Side-chain substitutions in a minibinder against a DUF3828 domain-containing protein

The target, a DUF3828 domain-containing protein: MNWIGPVIGGALFVAGLLTSAGPGLAAGSDDGFATFWTQFKAAVGKSDQKAVSDMIKYPVLYQDLRRAAEFPVIWKGAFRPAHRACLAKQKPVKDTSPKGVVTYSAFCDSIIYSFAKDESGWKLTDFGVDD

The starting design, a helical minibinder of 67 residues: QNQKQKFKIRKKYRQKLKQAMLAAMESASPAGIQKLQQLLQQASMFSRSERQILQRLLQRMMRAVKQ

Computed backbone of the complex, before any changes:
Amino acid sequence: MNWIGPVIGGALFVAGLLTSAGPGLAAGSDDGFATFWTQFKAAVGKSDQKAVSDMIKYPVLYQDLRRAAEFPVIWKGAFRPAHRACLAKQKPVKDTSPKGVVTYSAFCDSIIYSFAKDESGWKLTDFGVDD
Amino acid sequence: QNQKQKFKIRKKYRQKLKQAMLAAMESASPAGIQKLQQLLQQASMFSRSERQILQRLLQRMMRAVKQ
Repeated sequence: MNWIGPVIGGALFVAGLLTSAGPGLAAGSDDGFATFWTQFKAAVGKSDQKAVSDMIKYPVLYQDLRRAAEFPVIWKGAFRPAHRACLAKQKPVKDTSPKGVVTYSAFCDSIIYSFAKDESGWKLTDFGVDD
Repeated sequence: QNQKQKFKIRKKYRQKLKQAMLAAMESASPAGIQKLQQLLQQASMFSRSERQILQRLLQRMMRAVKQ
């Protein structure tokens, strides 16, 4: 089916078997995205523009190829109040390519926010269009 | 059903657009303009907003080469 194909992701990673004895480990596999997502949502919710910009991998494609100095354009267009409220409620969808590359995507108001991990950690890497 | 296929195809061409933009920013050349024009010929693979981005980039590159 369309983008709402099999919802493999979300629920799989919340199998909170916190009854664990031995290890006391809380979560299952940990690629670090959950921690990043919590931090990203917090920065967006506080309108902490510097923190949000630092979580973007530049250059990034938003209406043009944008460098960090152009972040105000991105904030004004892709992080309007409705986008910020939507992002606070989103659960990004995990996608793994055939070569094993993992990305996460959140969908808000025609914008697809895509995240990928590089040497510096998780970053927002693309502002797609859902049209 | 076919929307998932269209999304995957557009995602692939969005990556090509980003790479073309990066290459164009490194060099303003007639060969770069020709590559952007060739990419524009595949416009049905892009959303309206992506096509507008490509057209603006092409105009910017043509101005830069003209200088």

The site spans target strands and loops, mixing hydrophobic residues (Leu61, Leu65, Phe107, Ile112) with acidic ones (Asp64, Asp126, Asp130, Asp131) and the basic Arg67. The binder meets it with its first and third helices. Every structure and effect on binding described here is computed, not measured. Each variant is made from, and compared with, the current lead, initially the starting design.

Is changing the binder's Lys4 to Ser and Met25 to Trp an upgrade? No, a predicted downgrade. Lys4 has no steady target contact, while Met25 rests against target Leu65. A rigid indole may fit there less easily than flexible methionine, but the variant cannot be placed reliably, and neither substitution is tested alone.

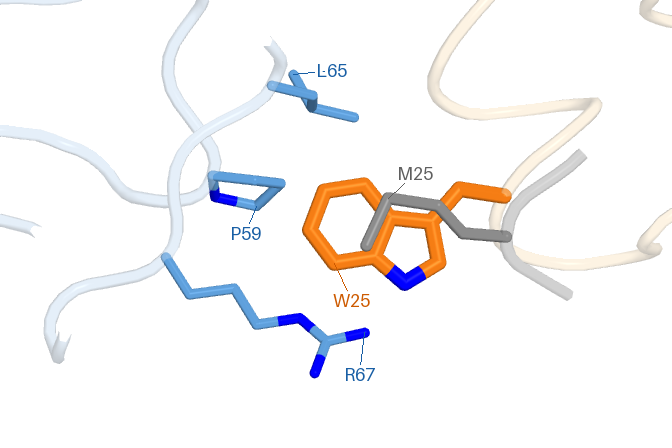
Met25 to Trp near target Pro59, Leu65 and Arg67, with the old side chain gray, the new one orange and target residues blue. Each close-up shows one of several predicted models, with close polar atoms joined by dashes; the text counts only contacts that most of the models share.

Do Arg10 to Asn, Arg14 to Lys and Leu22 to Val make the binder stickier? No, it is predicted to be far less sticky. Arg10 forms a salt bridge with target Asp131, and Leu22 touches target Leu65. Arg14 pairs with target Asp126 and hydrogen-bonds to the backbone of target Leu61 and Phe127. No dependable complex emerges, perhaps because asparagine lacks the charge and lysine cannot reproduce arginine's spread of hydrogen bonds.

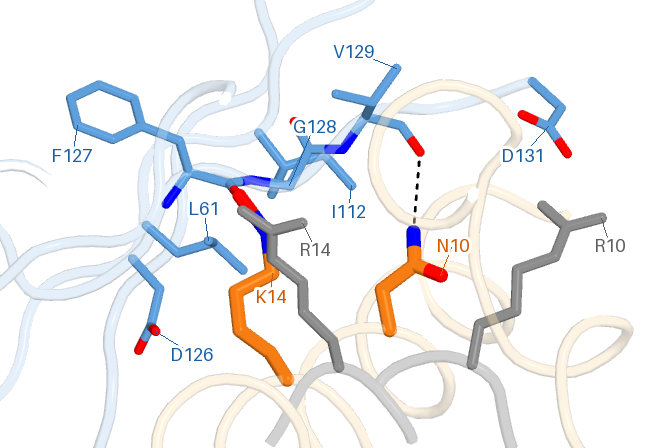
Arg14 to Lys and Arg10 to Asn, with target Leu61, Asp126, Phe127 and Asp131.

Does binding get worse or better with Arg10 to Lys, Leu22 to Val and Arg56 to Phe? Far worse, most likely. Lysine keeps the charge facing target Asp131, but valine has less reach toward target Leu65, and a phenyl ring cannot replace Arg56's hydrogen bond to the backbone of target Gln63. With the variant's placement uncertain, any of these changes could be responsible.

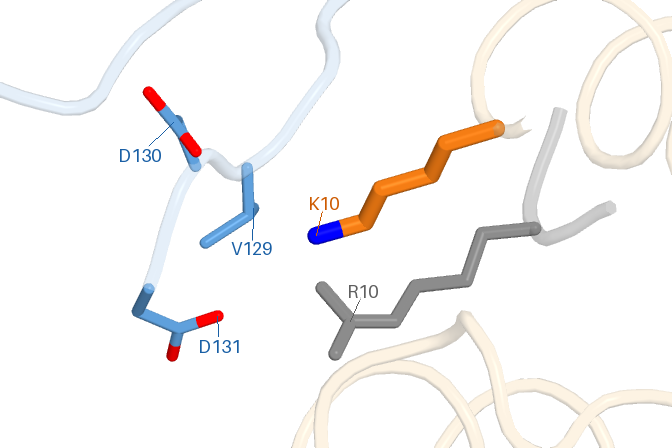
Arg10 to Lys beside target Val129, Asp130 and Asp131.

Can a variant with Phe7 to Tyr, Arg10 to Asp and Ser49 to Thr out-bind the current lead? No, it is predicted to fall short. Phe7 lies against target Ile112, and Ser49 only grazes target Val129. The new contacts are unresolved, but repulsion is plausible, since an acid replaces the partner of target Asp131.

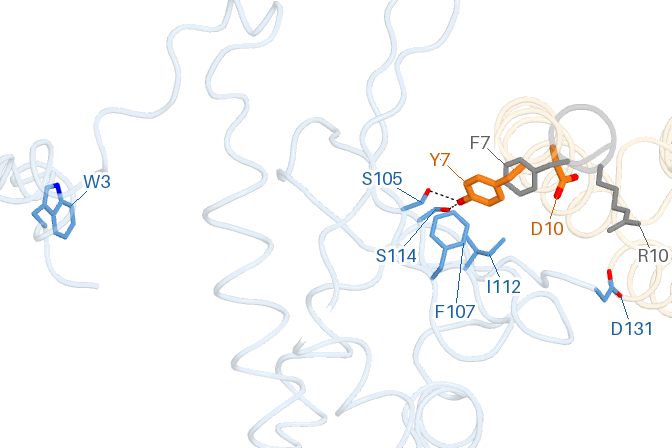
Phe7 to Tyr and Arg10 to Asp, with target Phe107, Ile112 and Asp131.

Do Phe7 to Arg, Leu22 to Ile and Met25 to Glu damage the interface? No, they are predicted to benefit binding, and this variant becomes the current lead. Arg7 keeps the contact with target Ile112, adds target Phe107 and forms a salt bridge with target Asp130. Arginine suits such a spot, laying its long side chain over hydrophobic groups while its tip reaches an acid.

Positions 22 and 25 both give up target Leu65: Ile22 meets target Pro59, and Glu25 pairs with target Arg67. Elsewhere, Gln15 gains a hydrogen bond to target Asp126, while Arg14 loses its backbone hydrogen bonds and its packing against target Leu61. The new charge pairs may outweigh these losses, though the credit belongs to the whole set.

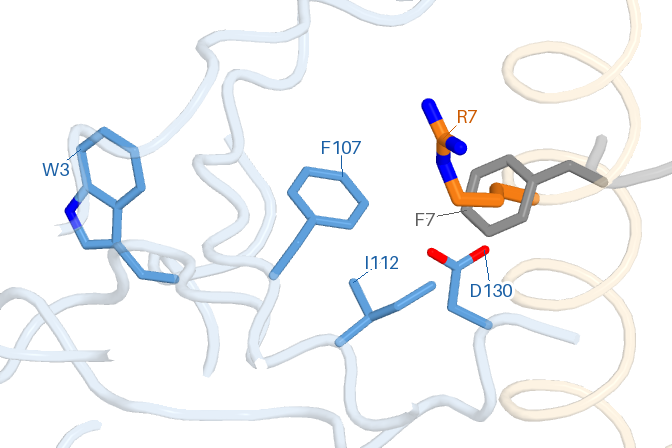
Phe7 to Arg among target Trp3, Phe107, Ile112 and Asp130.

Suppose Lys18 to Val, Gln42 to Lys and Ser49 to Thr were present. Would this be a poorer binder? Yes, a far poorer one, as modelled. Position 18 trades a hydrogen bond to the backbone of target Pro59 for packing against target Leu61, while positions 42 and 49 make no steady contact before or after. Gln15 loses target Asp126 and Leu17 loses target Leu61, yet Arg14 regains the backbone of target Phe127 and Arg60 pairs with target Asp64. These mixed changes do not explain so large a drop.

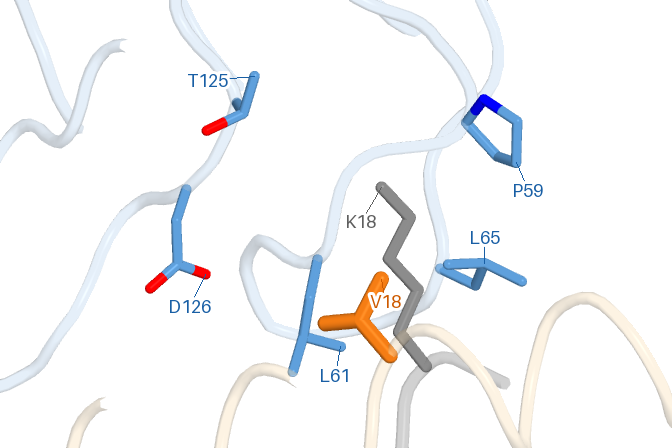
Lys18 to Val near target Pro59, Leu61, Thr125 and Asp126.

Is the combination of Arg10 to Glu, Lys11 to His and Arg14 to Leu an upgrade? No, a large predicted downgrade. In the current lead, these residues engage target Asp131, Thr103 and Asp126, respectively. The variant finds no convincing position, probably because it strips positive charge from a helix facing acids and adds an acid of its own.

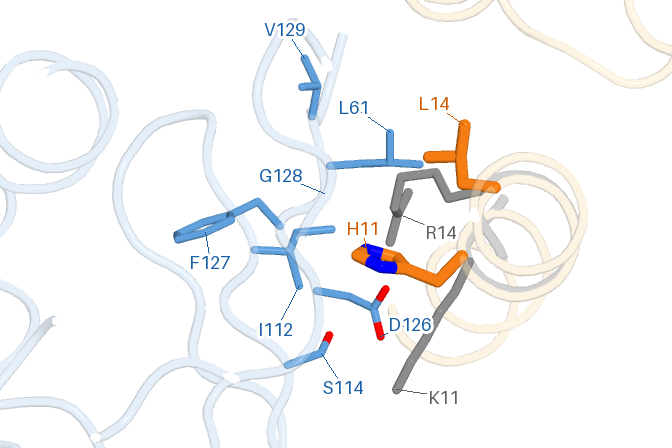
Arg14 to Leu and Lys11 to His, with target Leu61, Ile112 and Asp126.

Do Arg7 to Gln and Ile22 to Ala make the binder stickier? No, far less sticky, by prediction. Neutral glutamine cannot keep Arg7's salt bridge to target Asp130, and alanine offers little of the surface that Ile22 sets against target Pro59. Either loss may matter, but there is no trustworthy structure to inspect.

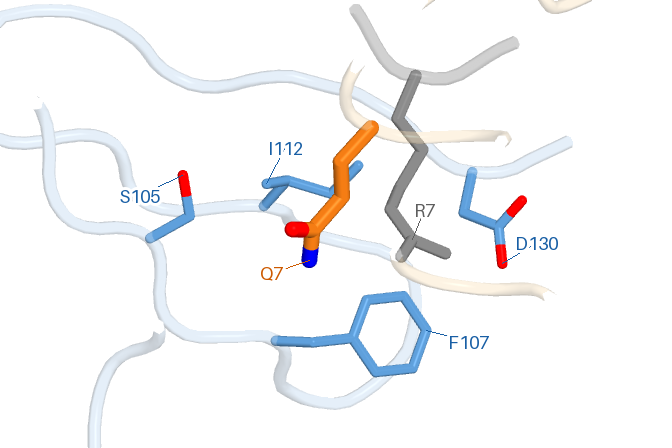
Arg7 to Gln beside target Phe107, Ile112 and Asp130.

Can you tell whether binding gets worse or better with Lys8 to Met, Leu17 to Arg and Ile22 to Val? Much worse, most likely. Lys8 pairs with target Asp95, Leu17 covers target Leu61, and Ile22 touches target Pro59. The variant's binding mode is unclear. Removing a salt bridge, putting charge into a hydrophobic contact and shortening a packing residue could each contribute.

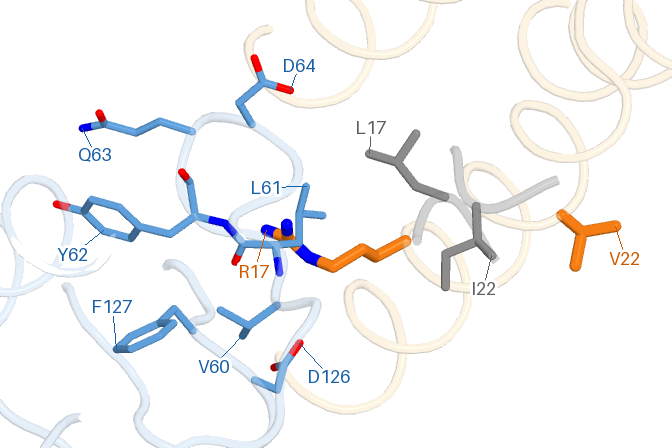
Leu17 to Arg and Ile22 to Val, overlaid on the current lead's pose, near target Leu61, Tyr62 and Gln63.

Can a variant with Lys4 to Phe and Arg14 to Glu out-bind the current lead? No, it is expected to fall far short. Lys4 merely brushes target Asp95, whereas Arg14 lies over target Gly128 and pairs with target Asp126. No reliable arrangement is found, and setting glutamate opposite that aspartate seems the likelier cause.

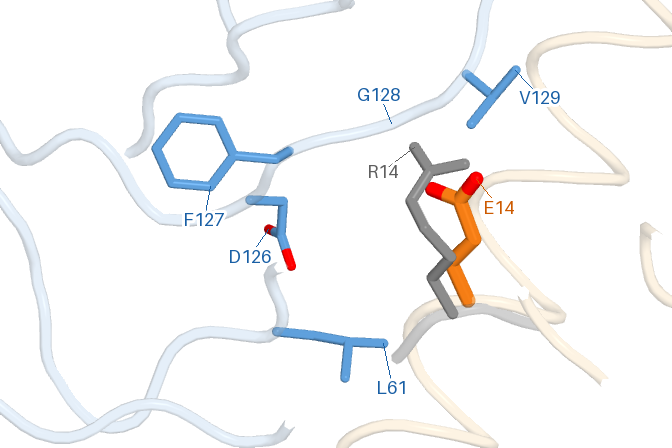
Arg14 to Glu near target Leu61, Asp126 and Gly128.

Would Arg7 to Val, Arg14 to Lys and Ile22 to Met damage the interface? Yes, predicted binding suffers badly. Valine cannot pair with target Asp130, lysine offers target Asp126 a charge without arginine's flat guanidinium group, and methionine changes the shape facing target Pro59. The new geometry is uncertain, so the cost of each remains unknown.

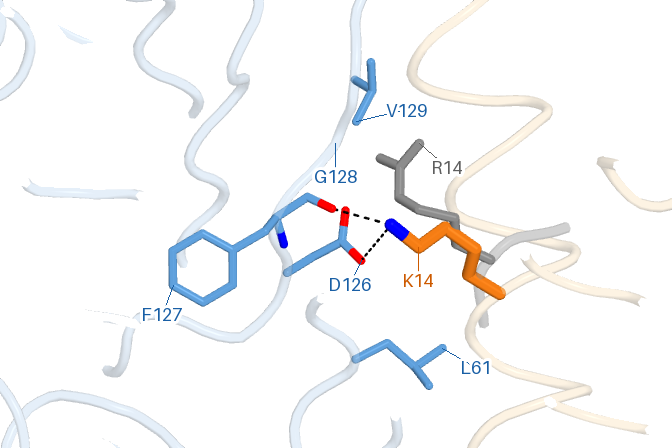
Arg14 to Lys beside target Asp126, Phe127 and Gly128.

Suppose the binder carried Arg7 to Lys, Lys11 to Arg and Gln15 to Asn. Would it become a poorer one? Yes, far poorer in the prediction. Arg7 pairs with target Asp130, while Lys11 and Gln15 hydrogen-bond to target Thr103 and Asp126, respectively. Every charge is preserved, yet no clear placement results, suggesting that side-chain length and shape matter somewhere among these positions.

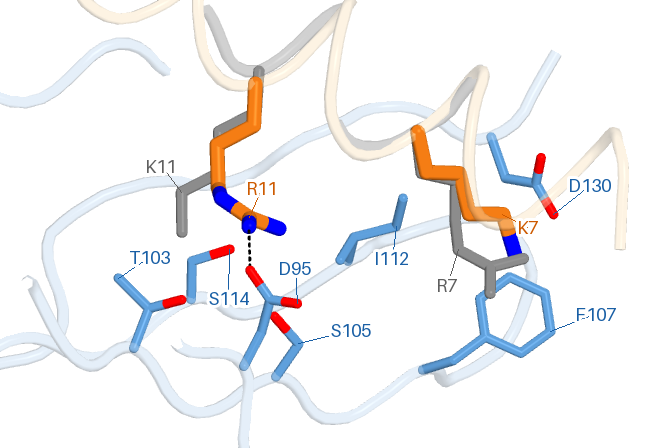
Lys11 to Arg and Arg7 to Lys, with target Thr103, Phe107 and Asp130.

Is Lys6 to His together with Arg7 to Leu an upgrade? No, a computed downgrade. Leu7 still packs against target Phe107 and Ile112 but has no salt bridge to target Asp130, and position 6 loses its faint touch on target Asp131. Gln15 also lets go of target Asp126, although Lys8, Lys11 and Arg14 gain contacts. Hydrophobic packing alone may be insufficient at position 7, though the effect is not isolated.

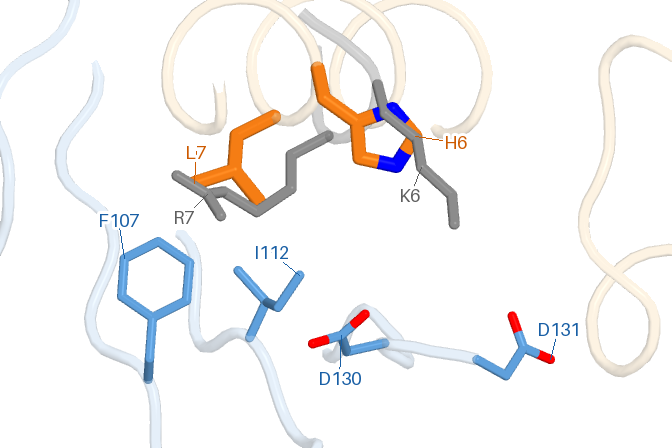
Arg7 to Leu and Lys6 to His, with target Phe107, Ile112, Asp130 and Asp131.

Do Glu50 to Asp, Leu57 to Gln and Met61 to Leu, all in the third helix, make the binder stickier? Yes, it is predicted to be stickier, and all three pass into the current lead. None of the old residues contacts the target steadily, and of the new ones only Gln57 grazes it, at Asp64. Meanwhile, Arg14 recovers its packing against target Leu61 and its hydrogen bonds to the backbone of target Leu61 and Phe127, as Arg7 slips off target Ile112. The benefit may be indirect, since the substituted residues' own contacts do not explain it.

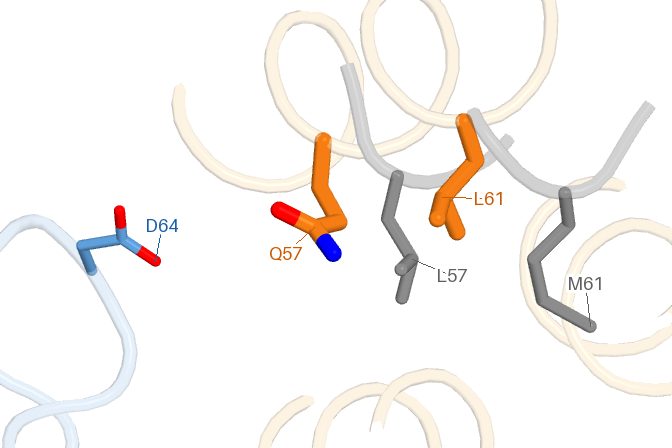
The binder's Leu57 to Gln and Met61 to Leu, with target Asp64.

Does binding get worse or better with Arg14 to Gln, Ile22 to Leu and Arg60 to His? Worse, most likely. Gln14 still touches target Leu61 and bonds to the backbone of target Phe127, but loses its other contacts, including the salt bridge to target Asp126. His60 gives up the bridge to target Asp64, while Leu22 meets target Pro59 and Leu65 just as Ile22 now does. The binder shifts, with Lys18 taking up target Asp126 and Lys6 reaching the backbone of target Asp131, apparently without compensating fully.

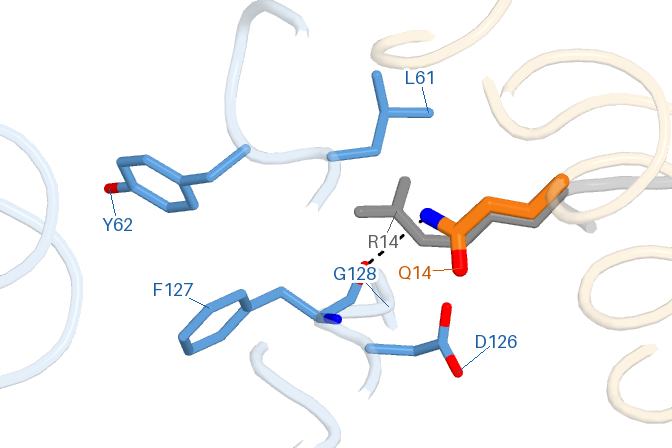
Arg14 to Gln near target Leu61, Asp126 and Phe127.

Can a variant with Lys6 to Arg and Lys18 to Val out-bind the current lead? Yes, by prediction it can, and both substitutions are kept. Arg6 rests against target Asp131, where Lys6 has no steady contact. Val18 gives up the hydrogen bond to the backbone of target Pro59 but stays against target Leu61, a natural partner for a hydrophobic side chain. Ser47 replaces Ser49 against target Val129, and Ile22 leaves target Leu65. Lys18 to Val also occurs in a much poorer variant above, so the accompanying residues probably decide the result.

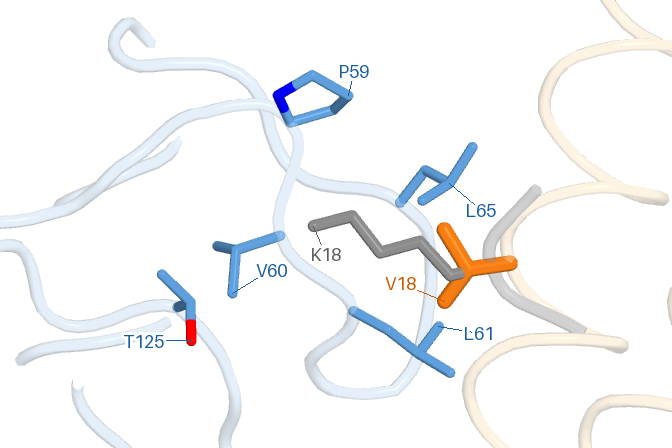
Lys18 to Val beside target Pro59, Leu61 and Leu65.

This last variant is the best overall, with a confidently modelled interface and far better predicted binding than the start. It carries Lys6 to Arg, Phe7 to Arg, Lys18 to Val, Leu22 to Ile, Met25 to Glu, Glu50 to Asp, Leu57 to Gln and Met61 to Leu.

Its sequence: QNQKQRRKIRKKYRQKLVQAMIAAEESASPAGIQKLQQLLQQASMFSRSDRQILQRQLQRLMRAVKQ

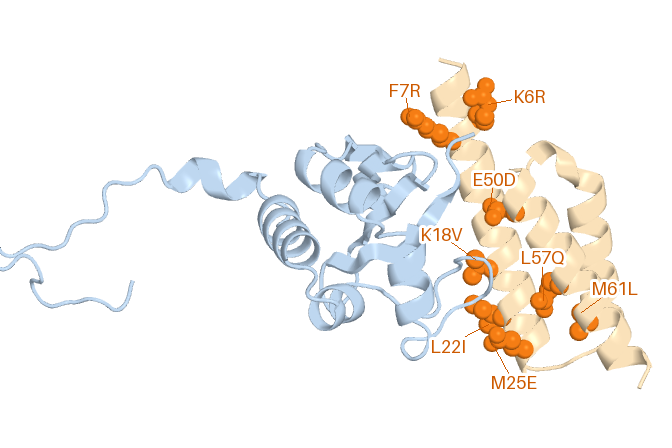
The final complex, with the target pale blue, the binder pale orange and side chains that differ from the start as orange spheres.

Against this target, the predictions favor a helix presenting arginines to the acidic residues: binder Arg7 to Asp130, Arg10 to Asp131 and Arg14 to Asp126. These supply more than charge, since Arg7 also covers target Phe107 and Ile112, and Arg14 hydrogen-bonds to the target backbone. Further along, the favored design has hydrophobic side chains at 17, 18, 21, 22 and 53 around target Pro59, Leu61 and Leu65. Polar partners border that patch, with Glu25 facing target Arg67, Arg56 the backbone of target Gln63, and Arg60 target Asp64.

The predictions argue against acids at binder positions 10 and 14, charge at 17, and shrinking 22 to valine or alanine. Every variant that replaces Arg7, Arg10 or Arg14 fares worse, even with lysine. Because the substitutions always come in groups, this overall pattern is firmer than the verdict on any single residue.